The starting design is a 63-residue minibinder that lays its first helix across the strands and helices of a bacterial nuclear transport factor 2 family protein.

Target: MKIQNLNVNQLSADVYRNYLSYLKAMDEKDIETYGKFLADDVEMWFNNEQFGIGKETILKGLGEYWQSFVSIEHDLTNIYGTDKNYVLEALNHYKRHDGRDATVKAVAFTDLNYNGKVKSVRLYMDMAPIFK

Starting design: VPEEDEDPDEGPAAFLFRVYAAILKDPAKARELIRRNPRKVRALSPESRELIREVLEEKEAAQ

Here is the predicted structure of the unmutated complex.
């Protein structure tokens, strides 16, 4: 085995803080602030299905989706990658409109564009506990 | 019954979440969304279609 140029744990403090602000906007359901992080041509995927392409379409869909539960809290466990390409592992704590709580493990891949805006998000999580 | 315009830019995952939200309020409206959007339903994975069916049946049985 040979290791010469292995980079691990690459997020700068500035990108880390920016990502935390992005996640906070999601927990607060603050669609206006959240939208400021997105590239105009952002793409989002959820499991094996496309959520949408383009900032306006995605914000409309997320605004509707965020109303399907009372609250979400991202409980962050790990962040890996580089300043432009990073992965979150979290426990997502949902309060449901029917009074039940659900906790689901989530993995989210994020790519930033040249300007530091979110170009791509690929979320993987089990939806059943949120709706079943 | 309100008219629902198909949004060609809406992805299958966003449609899926609209269906789930509708099930919580009124399963009949959720079934109408499904009937009016056959292309988006076909774009869902088999797992997503099965979950919709399970949640709908569970909600309808509770009525």

The binder's G11 and A13 form backbone hydrogen bonds with a target strand at F51 and Q50, and its F17 rests among target F46, F51, Y65 and M127. From helix 4, binder L51, E54 and V55 reach the target's C-terminal end. All structures and effects here come from computation, not experiment. Each step alters the best design so far, called the template.

## Step 1: D9->N

Binder D9, in the loop before helix 1, only grazes target T57. Does D9->N do anything to binding at all?

Result: Yes, it strengthens predicted binding and enters the template. N9 lies against target I53 and T57 and makes a backbone hydrogen bond with I53, while binder D7 bonds to T57. The loop probably extends the pairing along the target strand.

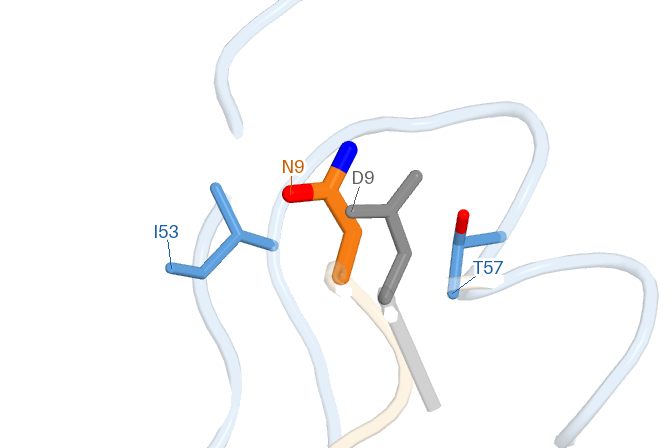
D9->N beside target I53 and T57, with the old side chain gray, the new one orange and target residues blue. Throughout, dashed lines are the polar contacts of just the one model drawn; the text goes by what most predictions agree on, which may be fewer bonds.

## Step 2: D7->E + A14->E + F17->H + L44->K

In the binder's loops, D7 bonds to target T57 and L44 brushes E49. On helix 1, A14 touches target F51 and F17 meets the aromatic cluster around it. Is this variant a weaker or stronger partner?

Result: Much weaker, it appears, with no reliable pose predicted, so the template stays. Polar groups may suit the cluster poorly, but no single swap can be blamed.

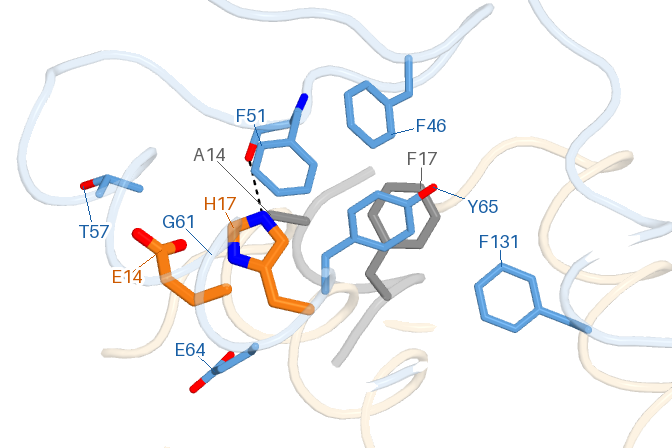
F17->H and A14->E with target F46, F51, E64 and Y65.

## Step 3: E10->A + G11->A + A21->H + L51->F

Binder E10 sits near the like-charged target E64, which binder A21 skims. Binder G11 bonds to the strand, and L51 touches target A128 and K132. Do these swaps leave binding unchanged?

Result: No, predicted binding goes down, and they are dropped. H21 reaches target Q67 and S68, and the new phenylalanine meets M127 and A128. However, binder D7 and N9 lose their hydrogen bonds, which may outweigh those gains.

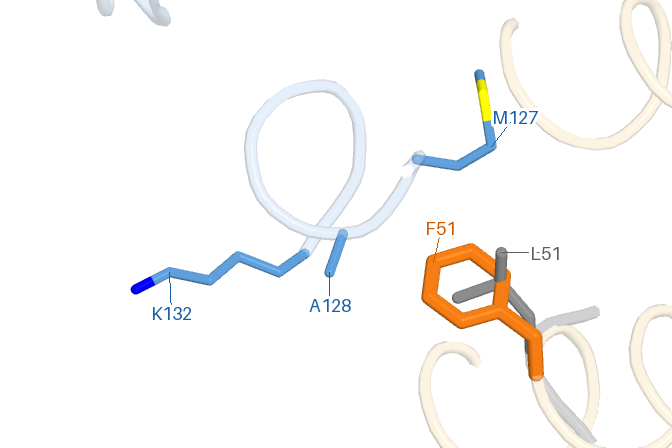
L51->F with target M127, A128 and K132.

## Step 4: F17->V

Binder F17 spans target F46, F51, Y65, M127 and F131. Which better describes the F17->V variant, stronger than the template or weaker?

Result: Neither; it is predicted to bind about equally, and F17 stays. Valine touches only target E64 and Y65. The contacts do not explain why this costs so little.

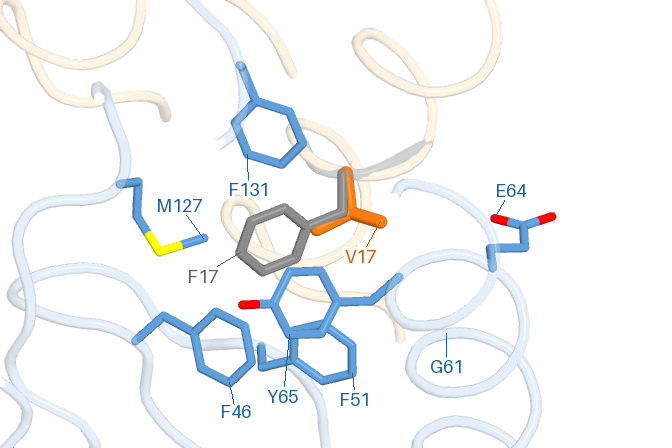
F17->V with target F46, F51, E64, Y65, M127 and F131.

## Step 5: P12->T + A14->Y + L51->M + V55->I

On helix 1, P12 touches target Q50 and A14 touches F51. On helix 4, L51 and V55 cover target A128, F131 and K132. Is this variant better, worse or the same?

Result: Worse in the prediction, and it is set aside. T12 adds hydrogen bonds to target E49 and Q50, and Y14 to I58, but M51 hardly reaches target A128 and I55 keeps only K132. Lost nonpolar packing may cost more than the new bonds return.

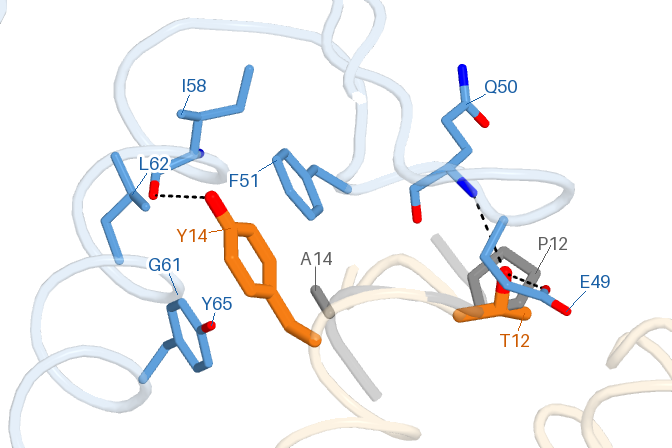
A14->Y and P12->T with target E49, Q50, F51, I58 and G61.

## Step 6: F17->L

Binder F17 still occupies the target's aromatic cluster. How would F17->L change engagement with the target?

Result: It leaves modelled engagement about unchanged and is not adopted. Leucine reaches the same target residues, suggesting that this template does not need a ring here.

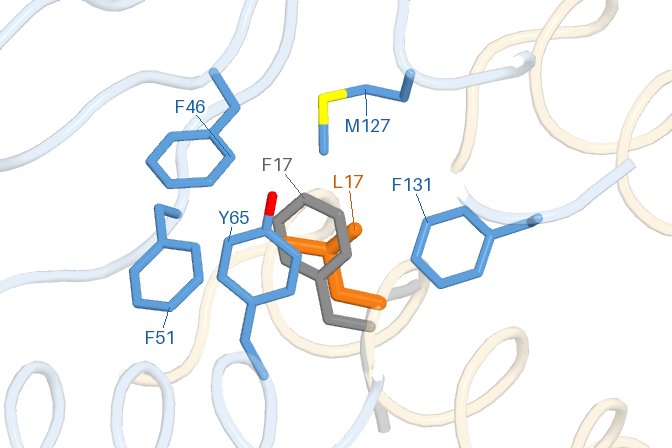
F17->L with target F46, F51, Y65, M127 and F131.

## Step 7: A13->V

Binder A13, early in helix 1, faces target F46, E49 and F51. Does A13->V affect binding at all?

Result: Yes, it strengthens predicted binding and is carried forward. Valine keeps the backbone bond to target Q50 and now packs against it too. Farther along, binder L16, F17 and Y20 gain target F131, I130 and S68, respectively. A slightly larger nonpolar group probably seats the helix better.

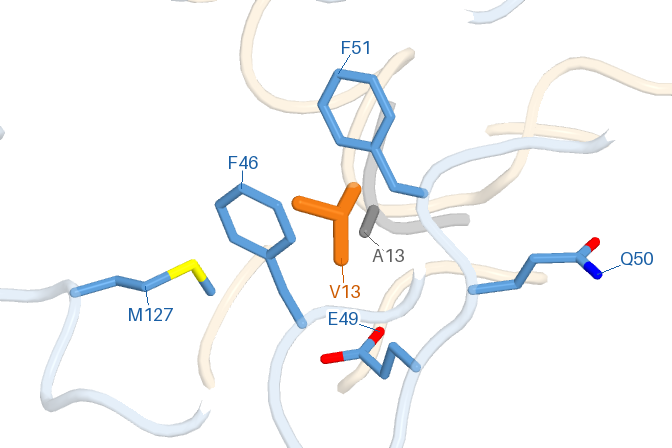
A13->V with target F46, E49, Q50 and F51.

## Step 8: A21->Y

Binder A21, later in helix 1, scarcely meets target E64. Is the A21->Y variant a weaker or stronger partner?

Result: Apparently neither, as modelled, so A21 stays. Tyrosine leans on target Q67, a polar contact perhaps too exposed to matter.

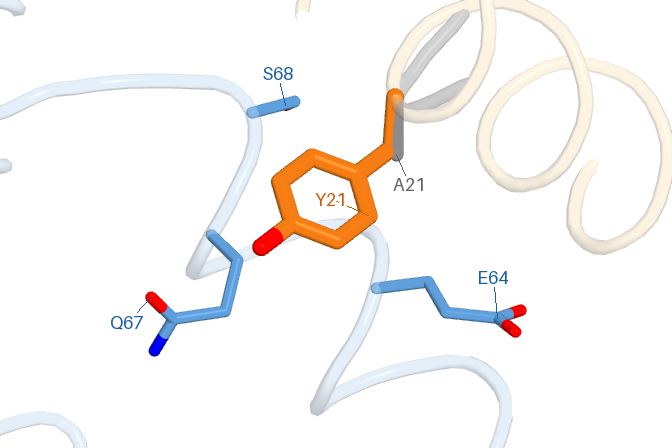
A21->Y with target E64, Q67 and S68.

## Step 9: L16->W + R18->Y + Y20->F + L51->E

Binder L16, Y20 and L51 all touch target F131, and Y20 also bonds to the backbone of target I130. Binder R18 grazes target E64. Do these swaps leave binding unchanged?

Result: No, predicted binding falls sharply, and the template holds. W16 and Y18 find contacts, including target M127 and G61, but F20 lacks the bonding hydroxyl and E51 has no stable partner. Either loss could contribute.

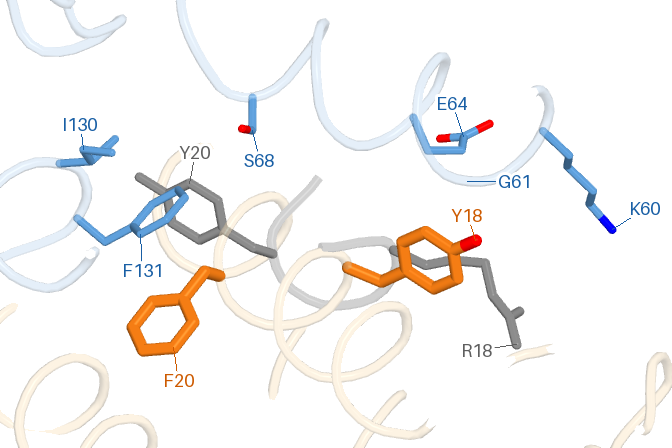
Y20->F and R18->Y with target G61, E64, S68, I130 and F131.

## Step 10: S48->N

Binder S48, on helix 4, lies just within reach of target E49. Is the S48->N variant better described as stronger or weaker than the template?

Result: Neither; computed binding is about equal, and S48 stays. Asparagine hydrogen-bonds to target E49, possibly just replacing a bond to water.

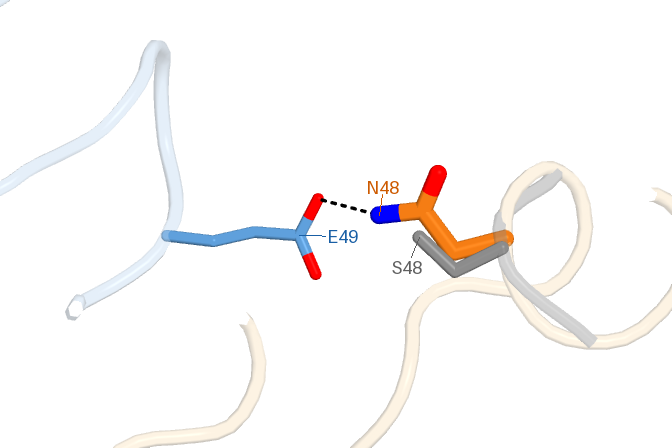
S48->N with target E49.

## Step 11: F17->L

With V13 in place, binder F17 touches target F46, E64, Y65, M127, I130 and F131. Is F17->L better, worse or the same on this template?

Result: Worse, by prediction, so F17 remains. Leucine meets target F51, Y65 and F131, while binder L16 and L51 let go of F131. The same swap was neutral in step 6, so the fit around V13 seems to depend more on the ring.

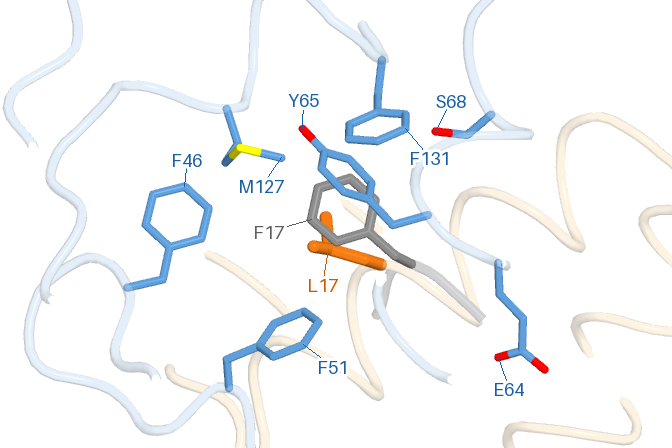
F17->L with target F46, F51, E64, Y65 and F131.

## Step 12: S45->R

Binder S45, in the loop before helix 4, hydrogen-bonds to target E49 through backbone and side chain. How would S45->R change engagement?

Result: Predicted engagement is essentially unchanged, and S45 stays. Arginine forms a salt bridge with target E49 and bonds to the N47 backbone, probably an even trade for serine's bonds.

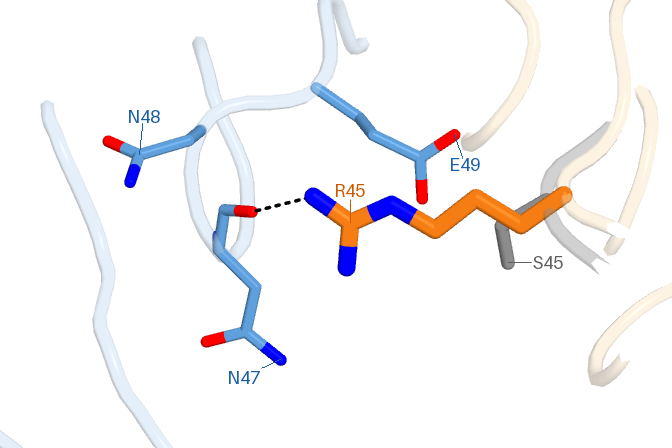
S45->R with target N47 and E49.

## Step 13: V13->R

Binder V13 nestles against target F46, E49, Q50 and F51. Does V13->R do anything to binding?

Result: Yes, it weakens predicted binding and is discarded. Arginine gains a salt bridge with target E49, but binder L16 and F17 lose target F131 and I130, respectively. A long, charged chain may unsettle the helix.

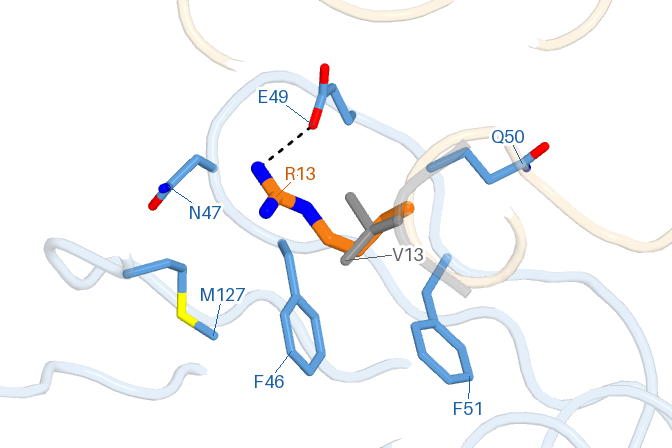
V13->R with target F46, E49, Q50 and F51.

## Step 14: A14->G + F17->V + R18->T + S45->W

Binder A14 and F17 cover the aromatic cluster, R18 skims target E64, and binder S45 bonds to target E49. Is this variant a weaker or stronger partner?

Result: Far weaker in the model, which cannot place it with confidence. The template stays. Glycine, valine and threonine may destabilize helix 1, though their effects cannot be separated from the tryptophan's.

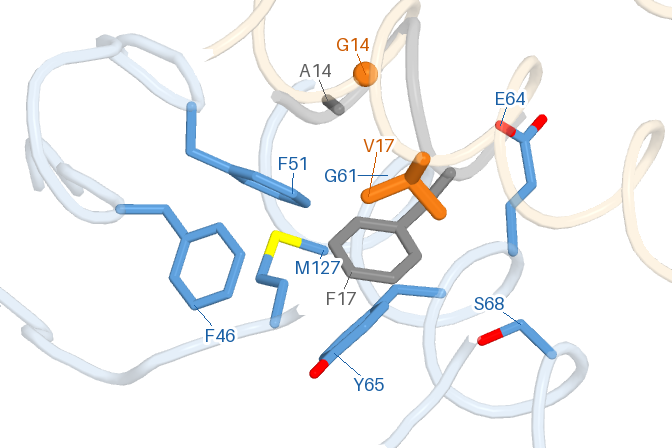
F17->V and A14->G with target F46, F51, Y65 and M127.

## Step 15: L51->A

Binder L51 sets helix 4 against target A128, F131 and K132. Does L51->A leave binding unchanged?

Result: No, computed binding drops steeply, and L51 is retained. Alanine makes no lasting contact, and binder L16, F17 and Y20 lose their gains from step 7. Leucine's bulk probably braces both helices on the target.

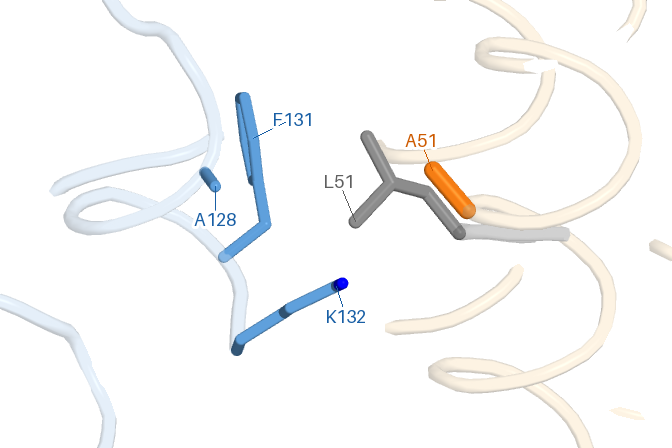
L51->A with target A128, F131 and K132.

## Step 16: V13->I + A21->V + L44->M + V55->T

Binder V13 sits on the target's strands and V55 on target F131. Binder A21 and L44 only brush target E64 and E49, respectively. Which describes this variant, a stronger binder or a weaker one?

Result: A stronger binder, as predicted, and it becomes the template. I13 adds target M127, and V21 meets target E64, Q67 and S68, while M44 and T55 make only glancing contact. Fuller packing along helix 1 is plausible, but no swap was tested alone.

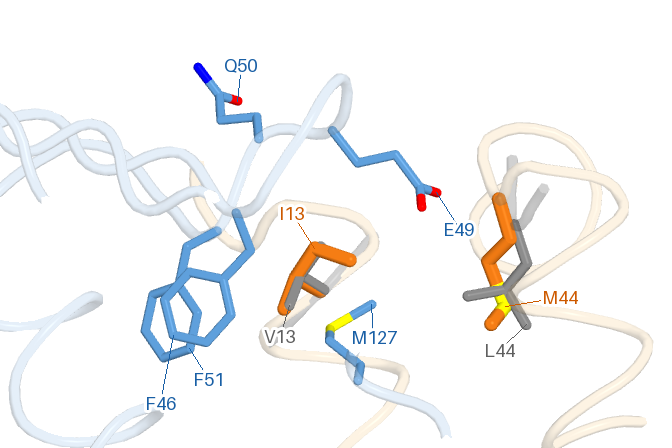
V13->I and L44->M with target F46, E49, Q50, F51 and M127.

## The design and its lessons

The best design carries D9->N + A13->I + A21->V + L44->M + V55->T. Its modelled interface is confident, and it is predicted to bind far better than the start.

Final design: VPEEDEDPNEGPIAFLFRVYVAILKDPAKARELIRRNPRKVRAMSPESRELIRETLEEKEAAQ

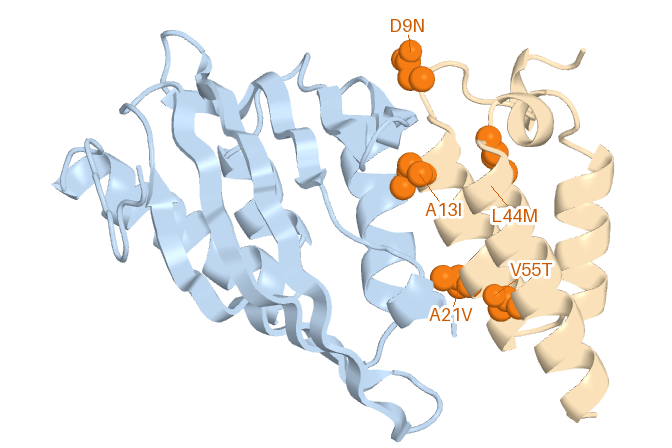
The final complex, with the target pale blue, the binder pale orange and side chains changed from the start as orange spheres.

The predictions favor a binder whose backbone pairs with the target strand from Q50 to I53, helped by asparagine at binder position 9. They favor a branched nonpolar residue at 13, phenylalanine at 17 once 13 is enlarged, and leucine at 51 against target A128 and F131. Alanine at 14, tyrosine at 20 and valine at 21 also fit, though that evidence comes from combined swaps.

Extra polar contacts to target E49 bring no predicted gain. The things to avoid are arginine at binder position 13, a short side chain at 51 and, less certainly, charges at 14 or 51.